# Side-chain changes in a minibinder against a nematode C-type lectin

## The starting interface

The starting design was a 74-residue minibinder that rested its strands and the region around its two helices against a C-type lectin domain-containing protein from Steinernema hermaphroditum. Structures and binding effects alike were predicted from modelled interfaces, and none was measured.

Target sequence: MAENASARIAQNSDFWYVINPINMDFNAAEEHCISLKGHLASIHSTAEHDVVKELIRLHGFEDYHVVRLGGYRLPNTTTFIWNDQSAWDFNNWYPTQSKTADTVTMSSGGWVALHRVDDLASLCKVPASDLRKSMKNLINNE

Starting binder: MSEITVTKIVDEVEDPEEQEEELKEFLEEILDEEDLEKLLSEGIPEVIEGPDEIIARIKFGGLTIEARARKVKR

Structure prediction before any mutation:
Amino acid sequence: MAENASARIAQNSDFWYVINPINMDFNAAEEHCISLKGHLASIHSTAEHDVVKELIRLHGFEDYHVVRLGGYRLPNTTTFIWNDQSAWDFNNWYPTQSKTADTVTMSSGGWVALHRVDDLASLCKVPASDLRKSMKNLINNE
Amino acid sequence: MSEITVTKIVDEVEDPEEQEEELKEFLEEILDEEDLEKLLSEGIPEVIEGPDEIIARIKFGGLTIEARARKVKR
Repeated sequence: MAENASARIAQNSDFWYVINPINMDFNAAEEHCISLKGHLASIHSTAEHDVVKELIRLHGFEDYHVVRLGGYRLPNTTTFIWNDQSAWDFNNWYPTQSKTADTVTMSSGGWVALHRVDDLASLCKVPASDLRKSMKNLINNE
Repeated sequence: MSEITVTKIVDEVEDPEEQEEELKEFLEEILDEEDLEKLLSEGIPEVIEGPDEIIARIKFGGLTIEARARKVKR
């Protein structure tokens, strides 16, 4: 019997992903994702990471481009959290990180901490339950 | 003009025809009848069959909507 693969995102059944190619700072990028009824993306497994990596590659971003995720470091700590309030249970950091950078970005090979004020492309993660509303907004804005 | 891609990840499909059906079902799920008719009539469809996965997509202006799935193992 065929598995019902049409219903959900395989590794996180309640979400779909949207690339925002317009360079924005961290707060502006989060506001954009909220307008789609989602948040800047959290990533919770290698499988999810690989899906996002392939999505970014298909859109023609070069290997050195970074894409904002929804993680940031709490002030005066080494603790990172996600904007969408999901558990911080996975990371794929490059070995060397800036001591002053406080937001998470993703390149083809791993994660890099960059500054909240940098203008970068970003990735939104949107609940499947809001898909119709989000798509109508996207089509009507074209 | 900005570009936006919306991707549905489907677990497994057997062949390109099944992936095209998954894409159509996804479009019907997220679009009303008017928007669906516009996208189907004006969009540019594409199906890509690789060694491990199949992708069906439709492009409309700066918008791409796609379904992506692994191929069924034997």

Binder V6, I30, L31, L63 and I65 clustered around target M135, while binder D32 and D35 formed salt bridges with target K136. On another target helix, V51 met binder I9 and L58 met binder R68. Each design was built on the running best, and all mutations refer to the binder.

## Strand 1 and the flanking helices

Design 1 swapped in T5V on strand 1 and was predicted to bind about equally well. Threonine had no steady target contact. Valine touched target R8, but the pose shifted and binder V6 left target W16, so the changes may have offset each other. The starting design was retained.

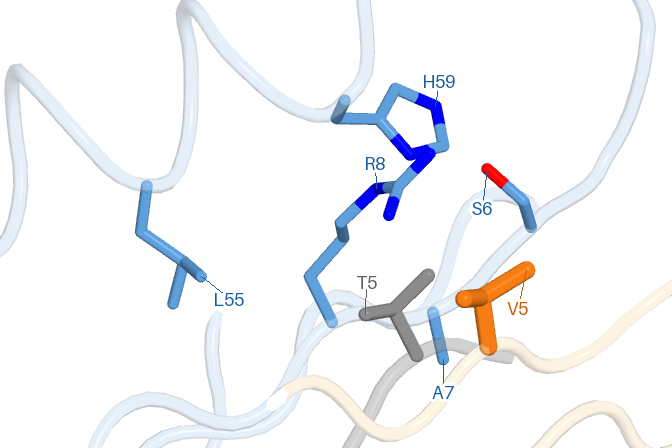
T5V near target R8, L55 and H59, with the old side chain gray, the new one orange and target residues blue. Dashes in these pictures mark polar contacts in a single prediction; the discussion ignores those that don't recur across predictions.

Design 2 combined V10K, F26M and E53Y, and the computed effect on binding was negative. Binder V10 and F26 had lacked steady contacts, and E53 had lain near the like-charged target E54. Removing that repulsion might have helped, but the variant had no reliable placement and the old contacts did not explain why. It was set aside.

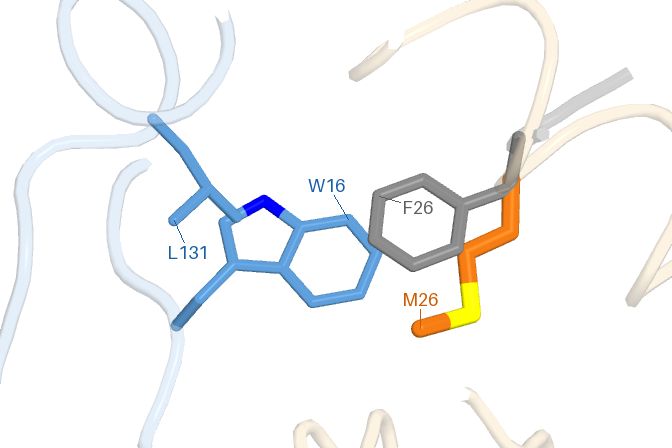
F26M beside target W16 and L131.

Design 3, with F26Q, D32Y and R68Y, was predicted to bind far more tightly and became the running best. In helix 1, Q26 gained contact with target W16. In the following loop, Y32 traded a salt bridge for packing against target R132 and K136, whose long side chains can support an aromatic ring. On strand 4, Y68 covered target V51, L55 and L58, a nonpolar patch where arginine had reached only L58.

The pose also shifted, and binder T5 and T7 formed backbone hydrogen bonds with target I19 and Y17, pairing strand 1 with a target strand. This pairing and the broader packing plausibly outweighed some lost contacts with the target's C-terminal helix, although no mutation could be credited alone.

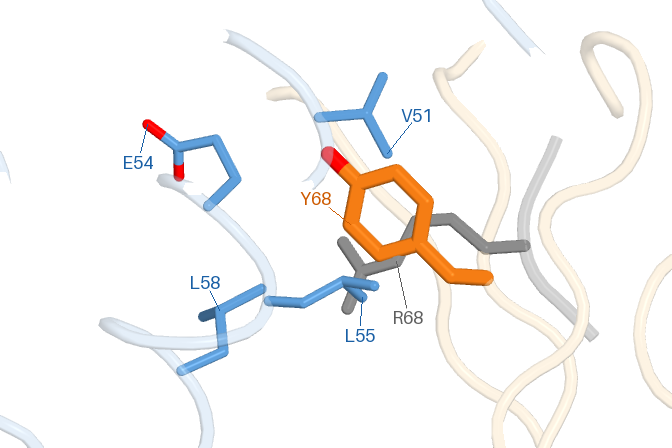
R68Y beside target V51, E54, L55 and L58.

Design 4 introduced T7W, I9T and E66A, and was judged strongly detrimental to predicted binding. W7 kept the strand pairing and added target L58 to its contact with L55. However, the smaller, polar T9 lost target Y17, and A66 gave up a hydrogen bond to target H59, which bonded to binder T5 instead. Poorer packing or crowding by tryptophan could have been responsible. Design 3 remained the running best.

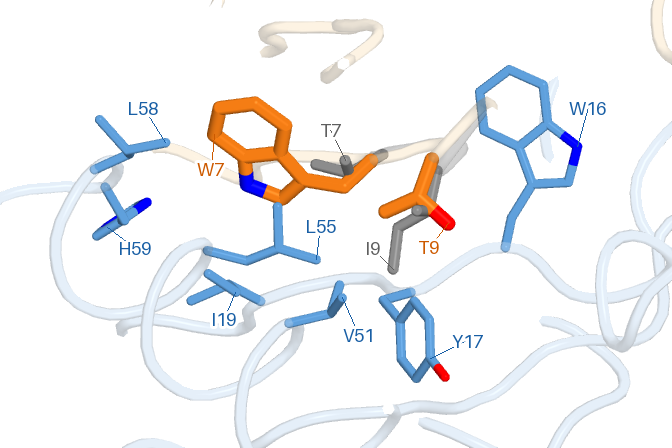
T7W and I9T near target Y17, V51, L55 and L58.

With I9V, L31Y and F60L, design 5 had a much weaker modelled hold and was rejected. V9 no longer reached target L55, and L60 lost target E142 and only grazed I139. Y31 kept leucine's partners, target M135 and I139, but nearby binder Y32 and E34 lost target K136. Shorter side chains and a disturbed loop may both have contributed.

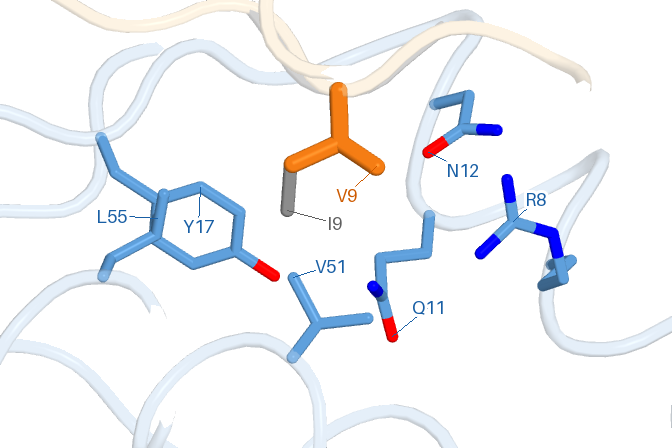
I9V beside target Y17, V51 and L55.

## Strands 3 and 4 and helix 2

Design 6 carried I65N alone, and its computed affinity declined sharply. Isoleucine on strand 4 had packed against target W16 and M135, whereas the asparagine variant found no dependable pose and was dropped. An amide probably could not satisfy its hydrogen bonds between these nonpolar side chains.

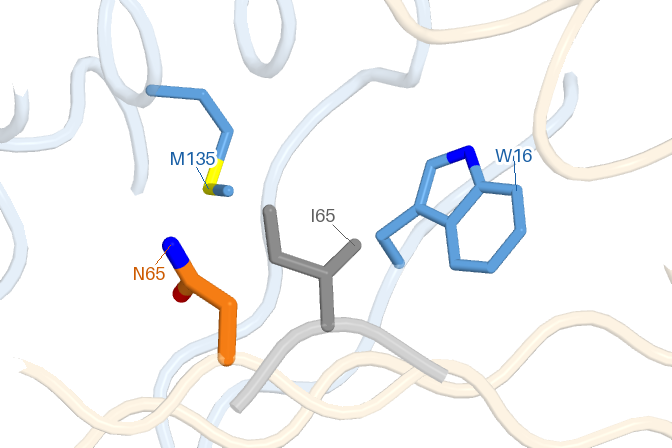
I65N beside target W16 and M135.

Swapping in D35E on helix 2 left design 7 an equally good binder by prediction. The longer glutamate still touched target K136, reached I139 and hydrogen-bonded to N140. Both binder 35 and E34 lost their salt bridges to target K136, however, suggesting an even exchange. Aspartate was kept.

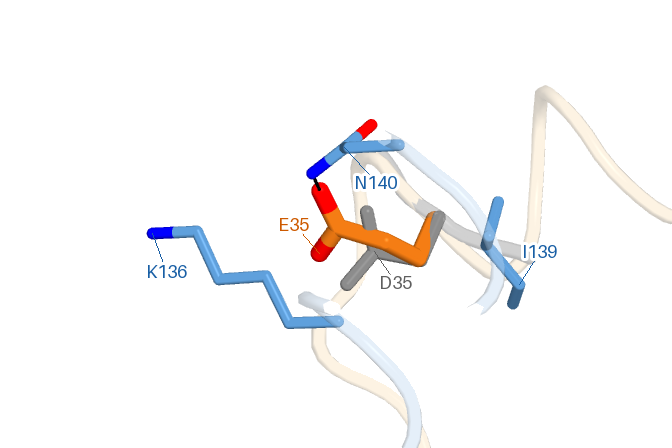
D35E beside target K136, I139 and N140.

Design 8 combined K24M, K38R and E66G, with a positive computed effect that made it the running best. Position 24 made no steady contact before or after. Where lysine had packed against target I139, R38 hydrogen-bonded to that residue's backbone, a role suited to arginine's several donors. G66 lost the bond to target H59, but binder T5 took it up, and binder K8 gained target F15. The individual contributions were unresolved.

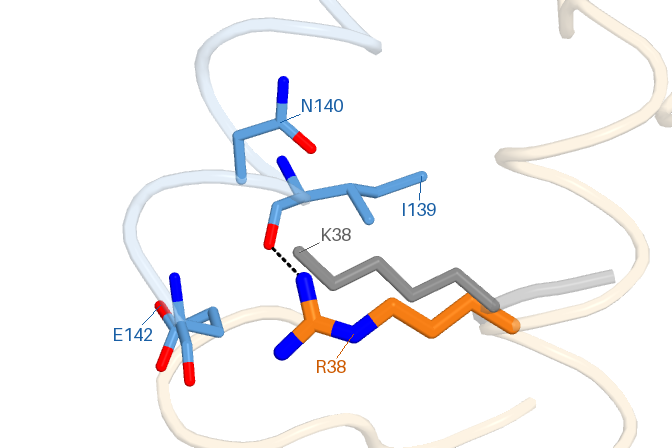
K38R beside target I139, N140 and E142.

Design 9, carrying F60E on strand 3, was predicted to be far looser and was discarded. Phenylalanine had lain against target I139 and E142, and with glutamate the complex could not be modelled with confidence. The mutation removed a broad nonpolar surface and put a negative charge near another, either of which could explain the result.

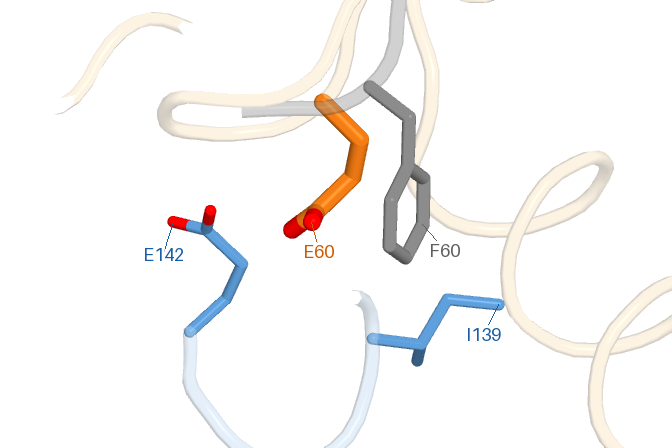
F60E beside target I139 and E142.

Design 10 introduced K8A, I9T and R38K, and the modelled effect was severely detrimental. A8 kept target W16 but lost F15 and the packing and backbone hydrogen bond at S13. T9 lost target Y17 and retained V51, while K38 lost the bond to the target I139 backbone. The interface thus thinned in several places, and design 8 stood.

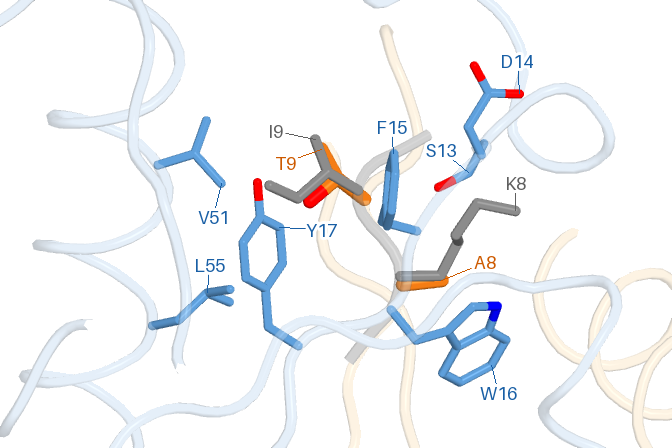
K8A and I9T near target S13, F15, W16, Y17 and V51.

In design 11, G66P greatly weakened the predicted hold and was rejected. Glycine had only brushed target W16, so lost contacts hardly explained the absence of a reliable pose. Proline lacks a backbone hydrogen-bond donor and probably distorted strand 4 next to binder I65.

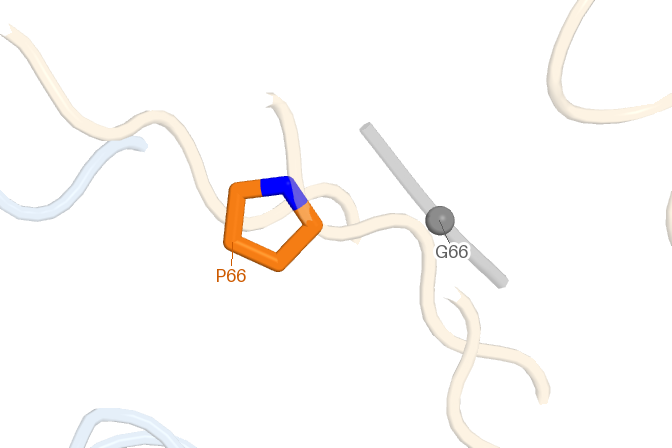
G66P laid onto the earlier design's pose, with no target residue close enough to be drawn.

## Around the target's C-terminal helix

With S2N, I4V and L63Y, the computed affinity of design 12 fell far below the running best, which was retained. Binder S2 and I4 had made only glancing contacts, including with target P21, whereas L63 had packed against target L138 and I139. No convincing pose emerged. Tyrosine may have been too bulky there, but it was not tested alone.

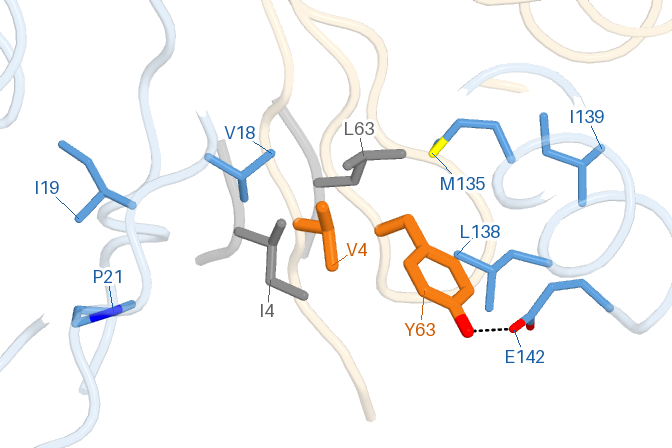
L63Y and I4V near target V18, P21, L138 and I139.

Swapping in V6R, K8V and Y32D made design 13 a much weaker predicted binder, and it was dropped. Binder V6 had nestled among target W16, V18 and M135, an unpromising site for a large charged group. Binder K8 had engaged target S13, F15 and W16, and Y32 had covered target R132 and K136. Any of these changes might have left the pose as uncertain as it became.

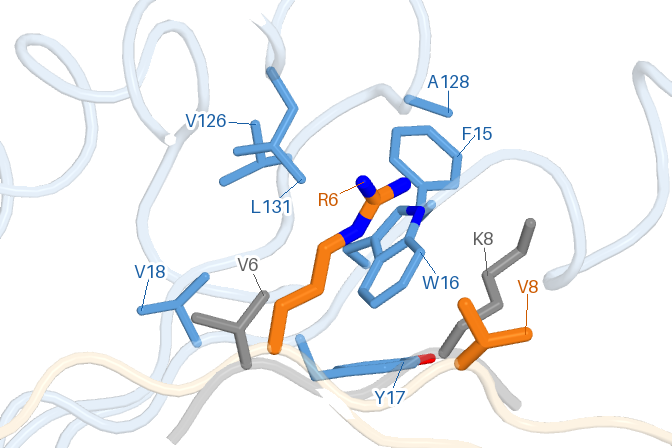
V6R and K8V laid onto the earlier design's pose, near target F15, W16 and V18.

Design 14 carried L31Y alone, and its computed effect was strongly negative. Leucine had packed against target M135 and I139, and the tyrosine variant had no trustworthy placement. Although the ring had reached both residues in design 5, that design also fared badly, suggesting that this loop position suited a smaller, aliphatic side chain. Leucine stayed.

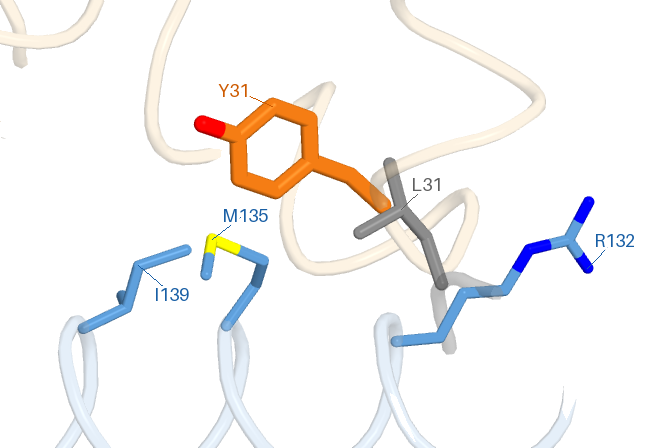
L31Y beside target R132, M135 and I139.

Design 15, with I30V, E34L and E53K, was expected to bind far more loosely and was not kept. Binder I30 had touched target W16, A128 and L131, and E34 had formed a salt bridge with target K136. Lysine at 53 might have attracted target E54, but the pose was too uncertain to show this or to apportion the loss.

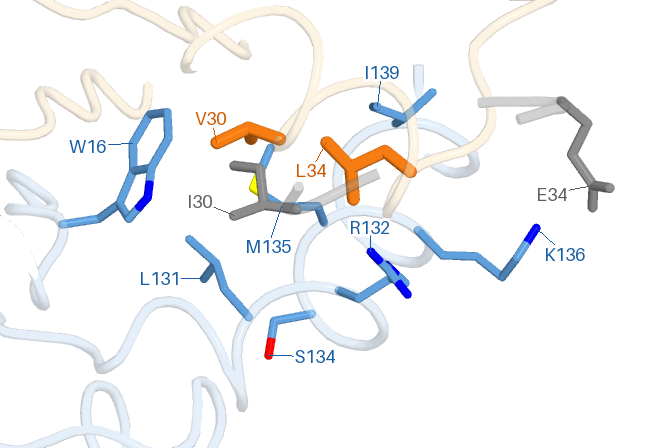
I30V and E34L laid onto the earlier design's pose, near target W16, L131 and K136.

Design 16 introduced I30A in helix 1, which proved beneficial to predicted binding and was carried forward. Alanine gave up target A128 and L131, kept W16 and gained a backbone-to-backbone hydrogen bond with target R132. Binder D35 and L63 gained target I139 and M135, respectively, and binder E53 formed a salt bridge with target R57. The small side chain probably allowed a closer approach. Valine had not been tested alone, so no simple size trend was established.

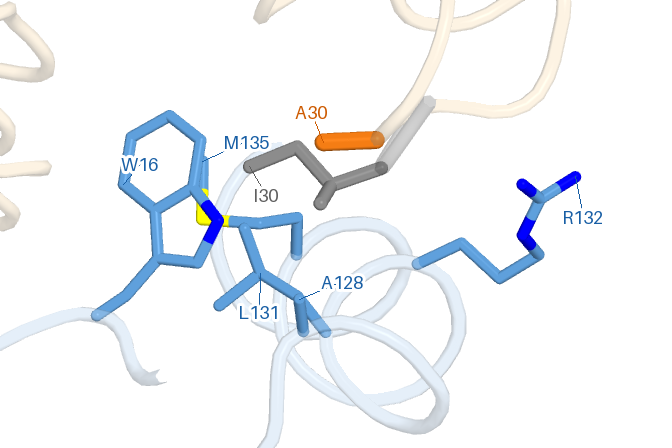
I30A beside target W16, L131, R132 and M135.

With R38V, E53S and L63V, the modelled hold of design 17 was essentially unchanged. V38 replaced the hydrogen bond to target I139 with packing, joined by binder L39. S53 shed both the repulsion from target E54 and the attraction to R57, while V63 kept target M135 and L138. These exchanges appeared to balance, and design 16 was retained.

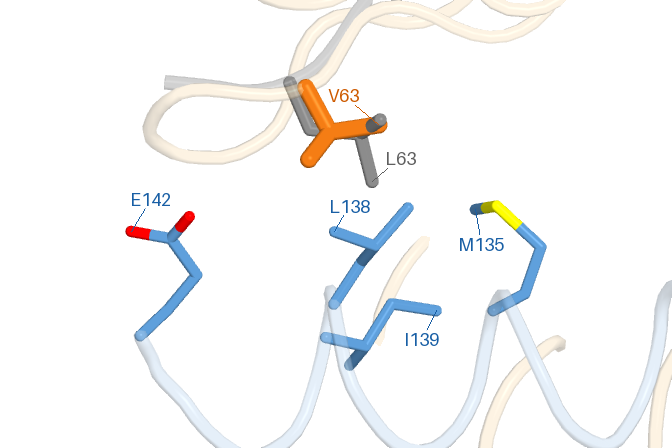
L63V beside target M135, L138 and I139.

Design 18 combined I4V, T7D and E29I, and its computed affinity dropped steeply. Binder I4 had made only light contacts, but T7 had paired with target Y17 and packed against L55, and E29 had shared a backbone hydrogen bond with target R132. The variant lacked a credible pose and was rejected. Aspartate favors strands poorly and would suit target L55 badly, making T7D a plausible but unproven cause.

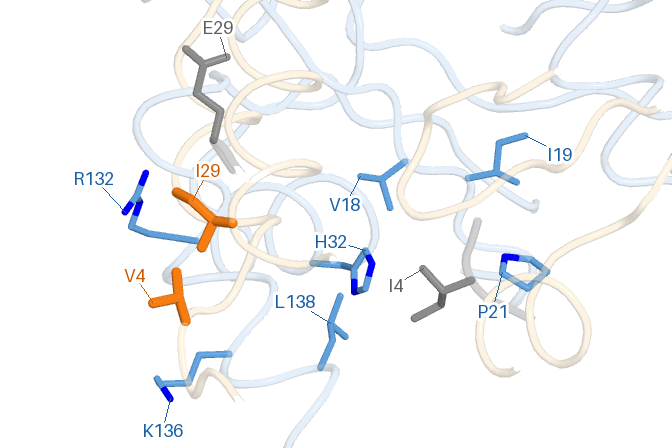
I4V and E29I laid onto the earlier design's pose, near target V18, I19 and R132.

## What the target favored

Design 16 was the overall best, carrying K24M, F26Q, I30A, D32Y, K38R, E66G and R68Y. Its interface was modelled with confidence, and its predicted binding far exceeded that of the starting design.

Final binder: MSEITVTKIVDEVEDPEEQEEELMEQLEEALYEEDLERLLSEGIPEVIEGPDEIIARIKFGGLTIGAYARKVKR

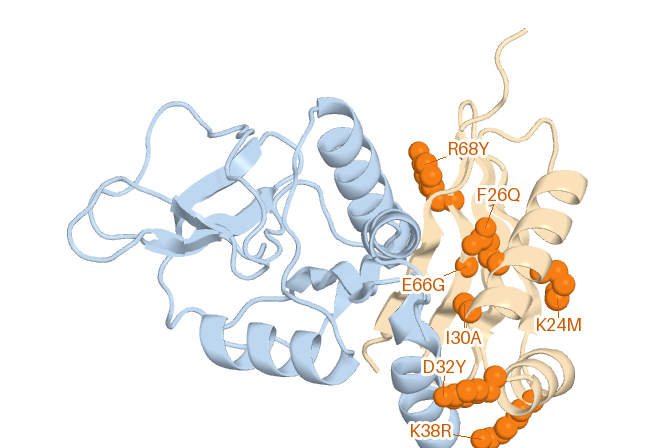
The final complex, with the target pale blue, the binder pale orange and side chains that differ from the start as orange spheres.

The predictions favored a binder strand paired with target Y17 and I19 through positions 7 and 5, supported by nonpolar packing. Target W16 and M135 were met by aliphatic side chains at binder 6 and 65, with leucine at 31 and leucine or valine at 63 also against M135. Target I139 favored phenylalanine over glutamate at binder 60, and alanine at 30 suited the approach to target R132.

Grouped mutations gave less certain support to isoleucine at binder 9 and tyrosine at 68 over target V51 and L55, and to tyrosine at 32 against target R132 and K136. Binder 35, 38 and 53 appeared more tolerant. The clearest changes to avoid, according to the predictions, were a polar amide at binder 65, a negative charge at 60, a bulky ring at 31 and proline at 66.